# An antibody Fv against a bacterial thioesterase domain-containing protein

The starting design is an antibody Fv that sits on a patch of strands and loops of its target, a bacterial thioesterase domain-containing protein. All structures and binding changes described here are computed predictions, not laboratory observations.

Target: MSNDIMNYLDKDRFAAFVGIKLVEVKPGYAIARLEITDDHLNAVNIVQGGVIFTLADFAFAAASNSHGQVSLGINANISYFQPPQGKIITAIAKEVFINKKIASYNVEIFDEDEKIIARFTGMVYRKKDELPID

Starting design: VH: QVQLVQSGAEVKKPGASVKVSCKASGYTFTYTDIHWVRQAPGQGLEWMGYINPYFGETKYNEKFKGKATMTSDTSASTAYMELSSLRSDDTAVYYCARNKYSATGLGYWGQGTTVTVSS VL: DIVMTQSPSTLSASVGDRVTITCKASQSVSNELAWYQQKPGKAPKLLISDATRLRSGVPSRFSGSGSGTEFTLTISSLQPDDFATYFCQQLVSTPYTFGQGTKLEIK

The two are predicted to dock like this:
């Protein structure tokens, strides 16, 4: 799967460092996935909450920038429900509201058994500038 | 628990049409594609196509273009497949299935709907 | 279309045997290969994702290997519940084709 915005978003160096993969981007919608490694675990061998946040934030950024305008996060909140089972976690971002200036997104995060492990909400400020994509 | 529950068996005459339903529960219907797979008596599995319920987008195996029409109703969490101009070689079990979020493959299947086309 | 060819078409074996089923693709499917078990009158059950990832609830005697064009499903010690038909499927490009199936029968 490829498109101009997927190629741009794949340049996120921190997401790459964490190991996050962008699976799909469509208008107001994104799926991102992470395979959990030992580097993602806290001192008691549970996935670090910051890793789950980073995955959700990446999916949120993908969905919010999917319209081609530069969109900057101005609010983000996450609730952690339970630790993931298995080694794969998946974030699915969906647009709730959009106008010229702001947009709002819900992101749900699932483990390999499709149990919900966290929920993220975020809001972006939408700039007039367009993304630097080909 | 994720469930895909299909409509009951159908017996049809050649030339008729049939619409099979696939009602989803236990997950957010718009998060995955719904695939349709057919299995003729004593035969293997044949991928027919999918529908994405969020966007309404479809992809068909060319073999079934014009034969199958896939739709969905998000308010009812239900996918549909209509088969038109039925012939005896359309006799088969038709499955709906969905992919898993985190892995390749069709992780959840309906029970199947037998469509029998006989004169 | 990517053609998926399974071998053998039928395999007779006894409880306790190690069995191997092969699936060959007409072109590379990377690791986007799934294995299914189907018993008569029932829907297929996903056993293995991404060529090698055993699904939750599937016994550890099942394993998958391979990448690209050649893949294998192995059952290390056959149990009575394992007599069924097995299918591979590629999910790299549409149509997402299945192999023709391998029927595993009791000897």
């Amino acid at each position: 799967m490829s498109n101009d915005i997927m190629n741009y978003l794949d340049k996120d160096r921190f997401a790459a460092f964490v190991g996050i993969k962008l699976v799909e981007v469509k208008p107001g919608y994104a799926i991102a996935r992470l395979e959990i490694t030992d580097d993602h675990l806290n001192a008691v061998n549970i996935v670090q909450g910051g890793v789950i946040f980073t995955l959700a934030d990446f999916a949120f950024a993908a969905a919010s920038n999917s319209h081609g305008q530069v969109s900057l996060g101005i609010n983000a909140n996450i609730s952690y429900f339970q630790p993931p089972q298995g080694k794969i976690i998946t974030a699915i971002a969906k647009e709730v509201f959009i106008n010229k200036k702001i947009a709002s997104y819900n992101v749900e995060i699932f483990d390999e058994d499709e149990k919900i492990i966290a929920r993220f909400t975020g809001m972006v400020y939408r700039k007039k500038d367009e993304l630097p994509i080909d | 628990q994720v469930q895909l529950v299909q409509s009951g068996a159908e017996v049809k005459k050649p030339g008729a049409s049939v619409k099979v339903s696939c009602k989803a529960s236990g997950y957010t219907f718009t998060y995955t594609d719904i695939h349709w797979v057919r299995q003729a008596p004593g035969q293997g599995l044949e991928w027919m196509g999918y529908i994405n319920p969020y966007f309404g987008e479809t992809k068909y195996n060319e073999k079934f273009k014009g034969k199958a029409t896939m739709t969905s109703d998000t308010s009812a969490s239900t996918a549909y497949m209509e088969l038109s101009s039925l012939r005896s070689d359309d006799t088969a079990v038709y499955y709906c299935a969905r992919n898993k979020y985190s892995a390749t493959g069709l992780g959840y299947w309906g029970q199947g709907t037998t469509v029998t086309v006989s004169s | 279309d990517i053609v998926m060819t399974q071998s053998p078409s039928t395999l007779s074996a006894s409880v306790g045997d190690r069995v191997t089923i092969t699936c060959k693709a007409s072109q590379s499917v990377s690791n986007e290969l799934a294995w299914y078990q189907q018993k008569p009158g029932k829907a297929p059950k996903l056993l293995i994702s991404d060529a090698t990832r055993l699904r939750s609830g599937v016994p550890s005697r099942f394993s998958g290997s391979g990448s690209g064009t050649e893949f294998t499903l192995t059952i290390s010690s056959l149990q009575p519940d394992d007599f069924a038909t097995y299918f591979c499927q590629q999910l790299v490009s549409t149509p997402y084709t299945f192999g023709q199936g391998t029927k595993l029968e009791i000897k």

Numbering is sequential along each chain. Antibody residues carry the prefix VH or VL, and all others belong to the target.

In CDR-H3, VH Y101 lies against T90, I92, F110 and E114, while its backbone hydrogen-bonds to R33 and E114. CDR-H1 meets I92, K94, E108 and F110, CDR-H2 covers K26, P27 and Y29, and CDR-L2 forms salt bridges with E35 and E112. Each mutant is made from, and compared with, the best design so far, called the parent sequence.

## CDR-H3 and the surrounding loops

What happens with VH Y101→A and VL R55→H? The tyrosine rests on the patch around I92 and F110, and the arginine pairs with E112.

Prediction: This mutant is expected to be a much weaker binder. It has no reliable pose, perhaps because it gives up both a broad ring and a dependable positive charge.

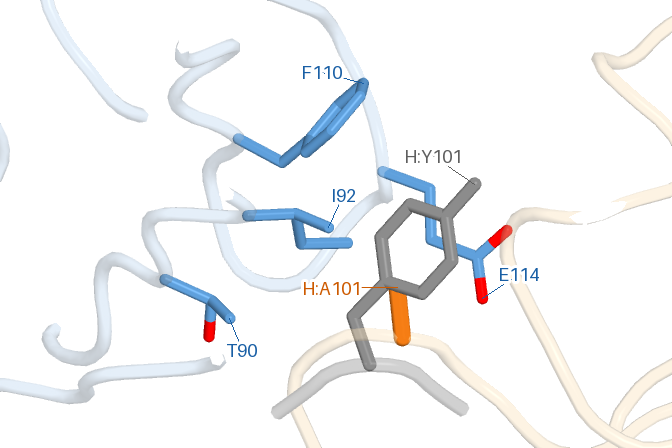
VH Y101→A near T90, I92, F110 and E114, with the old side chain gray, the new one orange and target residues blue. Each close-up shows one of several predicted models, with close polar atoms joined by dashes; the text counts only contacts that most of the models share.

How does VH Y101→I fare alongside VH F55→W, which replaces a ring touching K26, P27 and Y29?

Prediction: Predicted affinity falls sharply. The complex is too uncertain to assign contacts, and either change could be responsible.

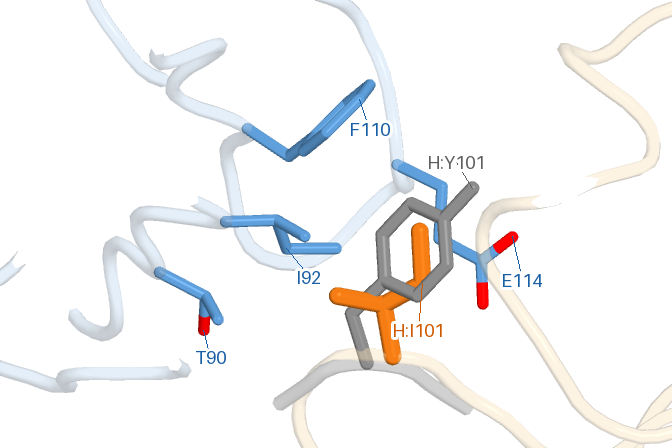
VH Y101→I beside T90, I92, F110 and E114.

What if VH Y101→E comes with VH Y31→D? VH Y31 contacts I92, K94 and F110 and hydrogen-bonds to E108.

Prediction: Predicted binding is far weaker, with no trustworthy placement. Carboxylates probably suit neither the hydrophobic patch nor nearby E108 and E114.

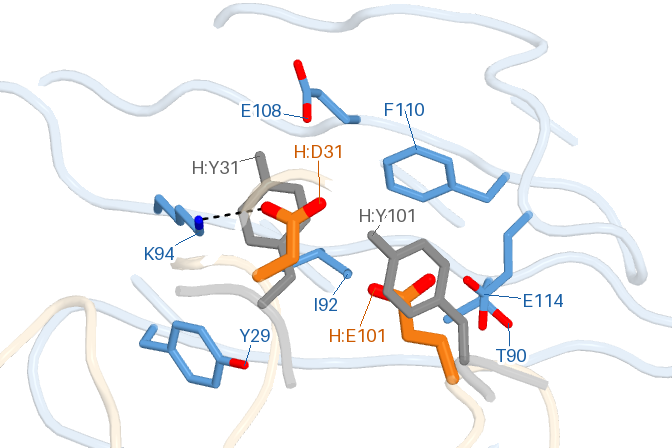
VH Y101→E and VH Y31→D with I92, K94, E108, F110 and E114.

What do VH N52→K and VH A103→S do? The asparagine only grazes K26, and the alanine makes no lasting contact.

Prediction: Predicted affinity rises, and this mutant becomes the parent sequence. VH K52 forms a salt bridge with E24, while VH S103 brushes R33. The charge pair is a plausible contributor, though neither change is tested alone.

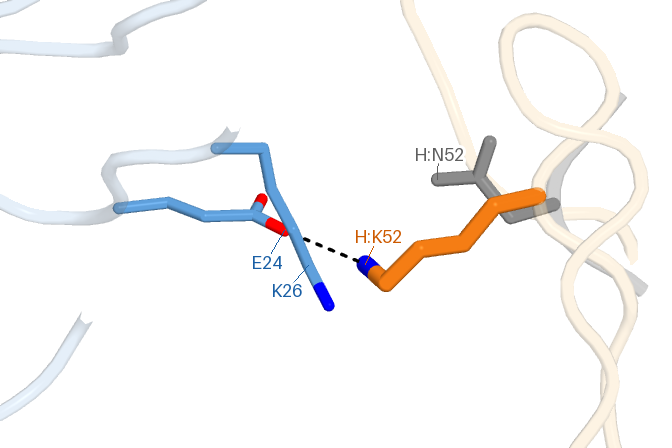
VH N52→K beside E24 and K26.

What follows from VH R98→I with VH Y101→N? Both original residues engage E114, the arginine through a salt bridge.

Prediction: A much weaker binder is expected, and its pose is unresolved. Isoleucine cannot pair with glutamate, and asparagine likely covers the hydrophobic patch poorly.

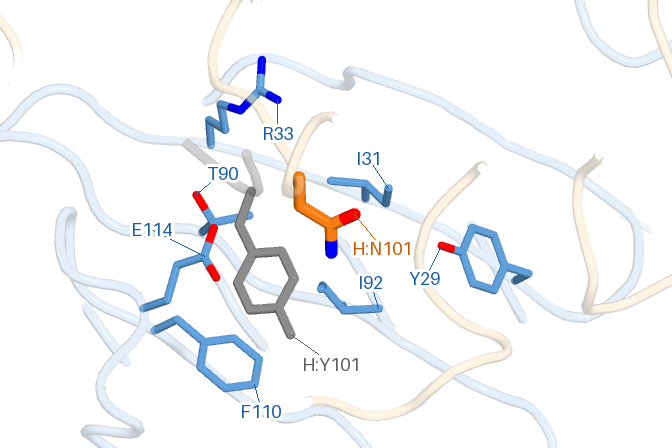
VH Y101→N, laid onto the earlier design's pose, near R33, T90, I92, F110 and E114.

What about different rings, VH Y54→W and VH Y101→H? VH Y54 leans on Y29 and K94, and VH Y101 on the I92 and F110 patch.

Prediction: Predicted binding is much weaker. No dependable pose emerges to show how either ring sits.

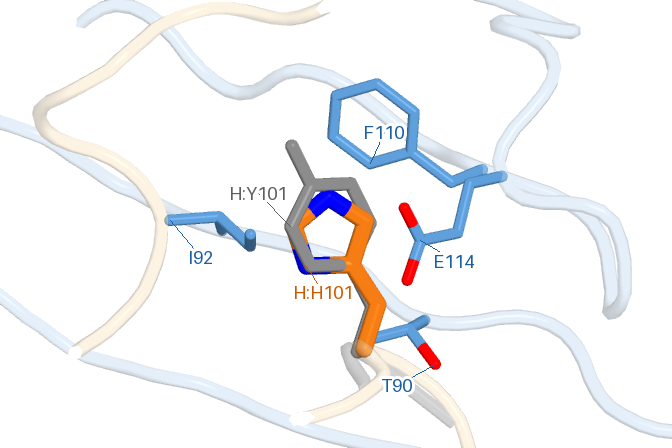
VH Y101→H among T90, I92, F110 and E114.

How do VH Y31→W and VH Y101→I fare in place of the tyrosines that share I92 and F110?

Prediction: Predicted affinity falls. VH W31 keeps F110 and the hydrogen bond to E108, VH I101 keeps the backbone bonds, and VH S102 gains a hydrogen bond to T90. Neither new side chain packs against I92, which may explain the loss.

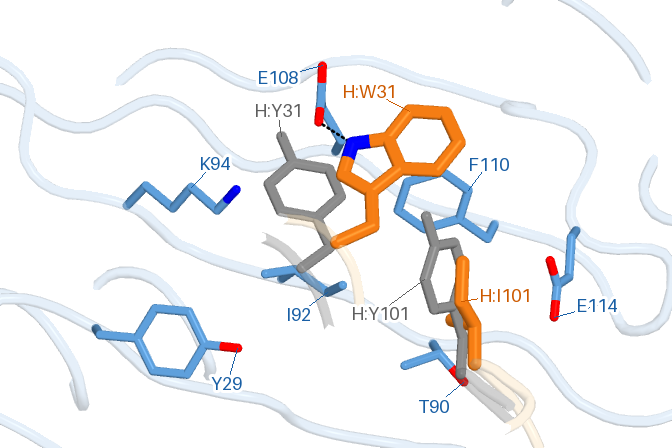
VH Y101→I and VH Y31→W around T90, I92, E108, F110 and E114.

## CDR-H1, CDR-H2 and CDR-L2

What is the effect of VH Y54→R with VL R53→I? The tyrosine touches Y29 and K94. In this parent sequence, VL R53 rests on I88 and pairs with E35 and E112.

Prediction: The mutant is expected to be a stronger binder, and both changes carry forward. VH R54 still contacts Y29 and K94, and VL I53 keeps only I88. Salt bridges appear from VH K100 to E112 and from VL D50 to R33. VH Y31 replaces VH T30 in hydrogen-bonding to K94, while VH Y101 loses its R33 bond and T90 packing. The new charge pairs may offset the losses, but the contacts give no clear cause.

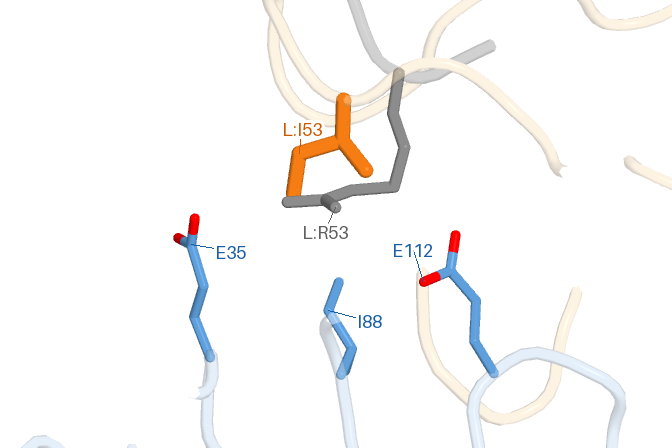
VL R53→I near E35, I88 and E112.

What happens with VH Y31→N, VH K100→I and VL I53→R? The tyrosine covers I92 and F110 and hydrogen-bonds to K94 and E108, the lysine pairs with E112, and VL I53 touches I88.

Prediction: Predicted binding is stronger, making this the new parent sequence. VH N31 retains I92 and the K94 hydrogen bond, VH I100 skims R33 and E114, and VL R53 regains E35. VH T30 and VH Y101 recover their lost contacts as VL D50 releases R33. A smaller residue at VH 31 may let the loops settle better, though the restored salt bridge could matter as well.

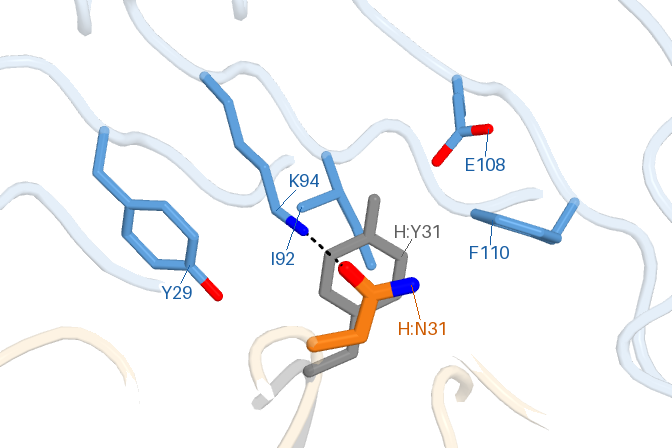
VH Y31→N with Y29, I92, K94, E108 and F110.

What do VH F55→L and VL S56→G do? The phenylalanine lies against K26 and Y29, and the serine hydrogen-bonds to D113.

Prediction: A weaker binder is expected. Leucine only brushes K26 and P27, and glycine loses D113. VH K52 also slips from K26, VH R54 from K94 and VH S102 from R33, suggesting a generally looser fit.

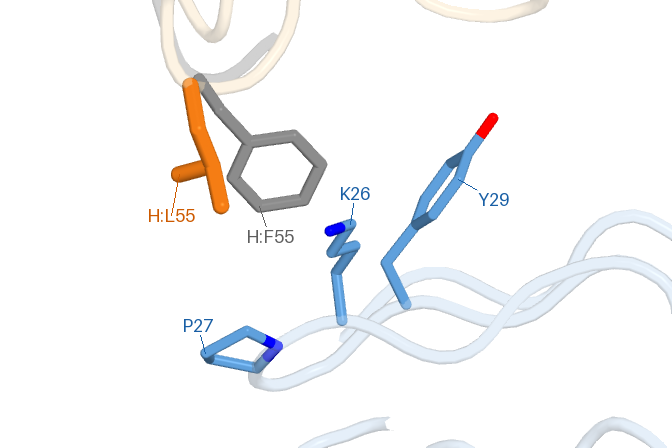
VH F55→L beside K26, P27 and Y29.

## The interface around R33 and E114

How do VH Y101→F, VH S102→I and VL S56→T fare together? The tyrosine's backbone now also bonds to T90. VH S102 touches I88 and bonds to R33 through its backbone, and VL S56 bonds to D113.

Prediction: Predicted affinity falls steeply. Most contacts survive, and packing is added at E112 and D113, but backbone bonds from VH 101 to T90 and VH S103 to R33 vanish. CDR-H3 may shift, although the contacts hardly explain so large a drop.

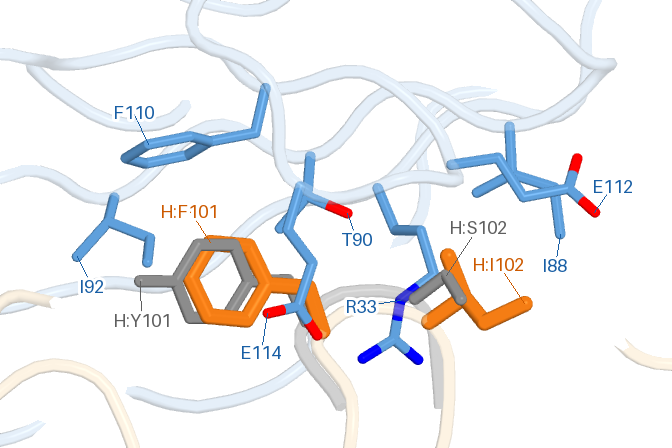
VH Y101→F and VH S102→I near R33, I88, T90, I92, F110 and E112.

What about VH R98→K, at the salt bridge to E114, with VH Y101→M on the hydrophobic patch?

Prediction: Predicted binding is weaker. Lysine preserves the salt bridge and methionine the backbone bonds, but VH M101 does not pack on I92, a possible reason for the decline.

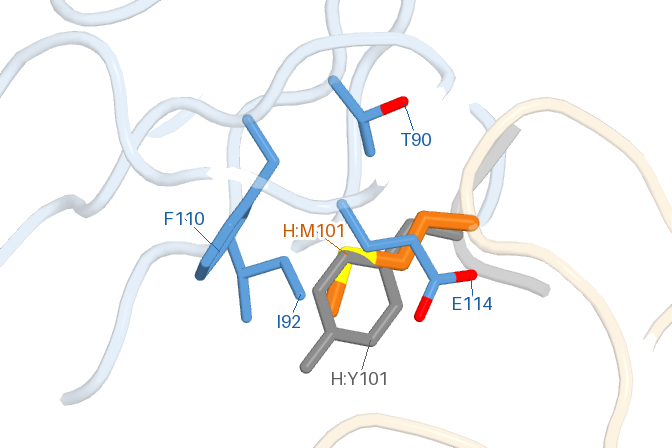
VH Y101→M with T90, I92, F110 and E114.

## The interface around E24, Y29 and K94

What follows from VH N31→Y, VH K52→N and VH I100→K? In the parent sequence, VH N31 meets I92 and K94, VH K52 engages E24 and K26, and VH I100 grazes R33 and E114.

Prediction: This mutant is expected to be a far weaker binder. VH Y31 contacts I92, F110 and E108, while VH N52 and VH K100 make only glancing contacts. The E24 salt bridge disappears, as do hydrogen bonds from VH 30 and VH 31 to K94, VH Y101 to T90 and VH S103 to R33. These polar losses probably outweigh the added packing, including that of VH Y108 on E114.

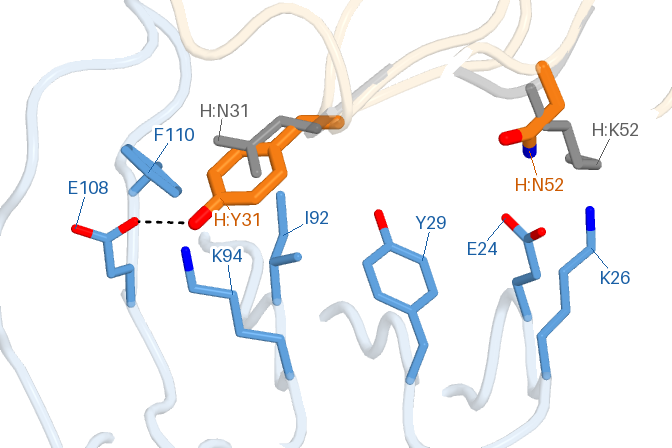
VH N31→Y and VH K52→N with E24, K26, I92, K94, E108 and F110.

What if VH T28→F accompanies VH K52→R? The threonine just reaches K94, and the lysine pairs with E24 while lying along K26.

Prediction: Predicted affinity falls a long way. VH F28 makes little contact, and VH R52 keeps the salt bridge but brings its charge close to K26. Repulsion may contribute, as may the lost bonds from VH T30 to K94 and VH S103 to R33.

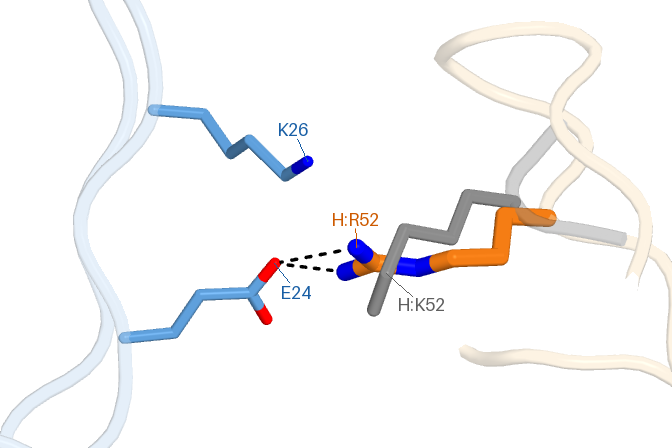
VH K52→R beside E24 and K26.

How do VH N31→F, VH I100→L and VH Y108→N fare? VH N31 touches I92 and hydrogen-bonds to K94, while the other two positions only skim the target near E114.

Prediction: Predicted binding is much weaker. VH F31 spreads over I92, K94, E108 and F110, VH L100 grazes E114, and VH N108 has no steady partner. CDR-H1 loses its hydrogen bonds to K94 and VH Y101 loses T90, so the new ring may be displacing its neighbors.

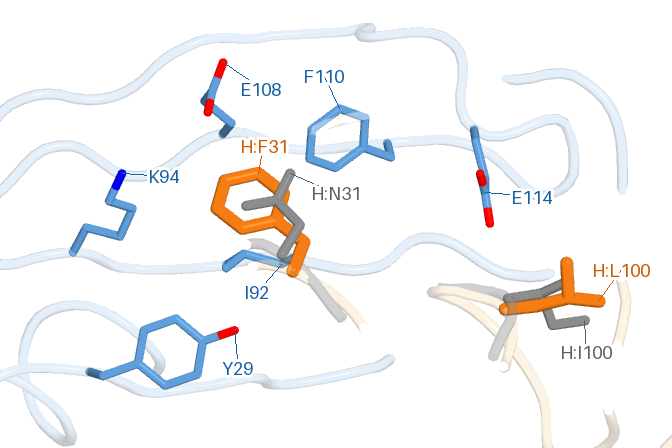
VH N31→F and VH I100→L near I92, K94, E108, F110 and E114.

What is the effect of VH F55→W with VH N99→K? The phenylalanine sits on K26 and Y29, and the asparagine brushes E114.

Prediction: Predicted affinity falls. Both positions keep their partners, VH N31 gains a backbone bond to Y29, and VH Y108 settles against E114. The contacts do not explain this result.

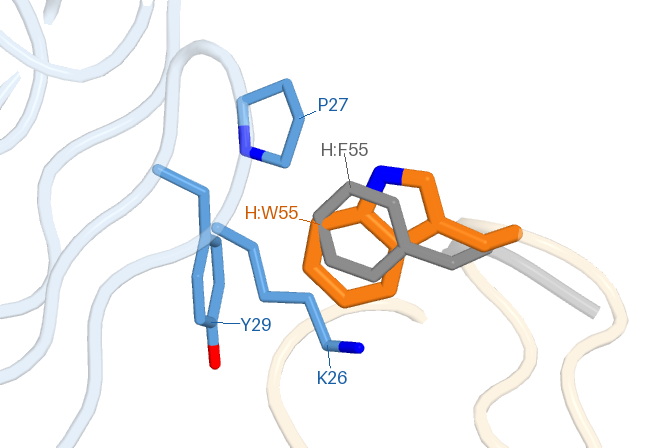
VH F55→W near K26, P27 and Y29.

## The whole interface

The best design carries VH Y31→N, VH N52→K, VH Y54→R, VH K100→I and VH A103→S, with VL as it is at the start. It is expected to be a much stronger binder than the starting design, and its interface is modelled with confidence.

Best design: VH: QVQLVQSGAEVKKPGASVKVSCKASGYTFTNTDIHWVRQAPGQGLEWMGYIKPRFGETKYNEKFKGKATMTSDTSASTAYMELSSLRSDDTAVYYCARNIYSSTGLGYWGQGTTVTVSS VL: DIVMTQSPSTLSASVGDRVTITCKASQSVSNELAWYQQKPGKAPKLLISDATRLRSGVPSRFSGSGSGTEFTLTISSLQPDDFATYFCQQLVSTPYTFGQGTKLEIK

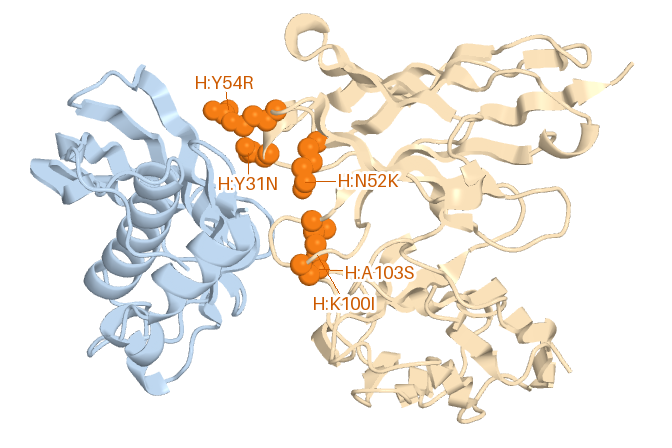
The whole complex, with the target pale blue, the binder pale orange and side chains that differ from the start as orange spheres.

The predictions favor tyrosine at VH 101, covering T90, I92 and F110, within a CDR-H3 whose backbone bonds to R33, T90 and E114 and which has serines at VH 102 and VH 103. Every mutant replacing that tyrosine has weaker predicted binding, although each also carries another change.

Around this core, they favor small polar residues facing K94 (VH T30 and VH N31), with VH R54 and VH F55 against Y29. They also favor complementary charges, namely VH K52 with E24, VH E57 with K26, VH R98 with E114 and VL R53 with E35, plus a hydroxyl at VL 56 for D113.

Since the changes come in combinations, the cautions are inferences. The predictions argue against acidic residues over the hydrophobic patch, a bulky ring in place of VH N31, asparagine or arginine at VH 52, and leucine or tryptophan at VH 55. Extra packing appears to be a poor trade when it costs the hydrogen bonds to K94, T90 and R33.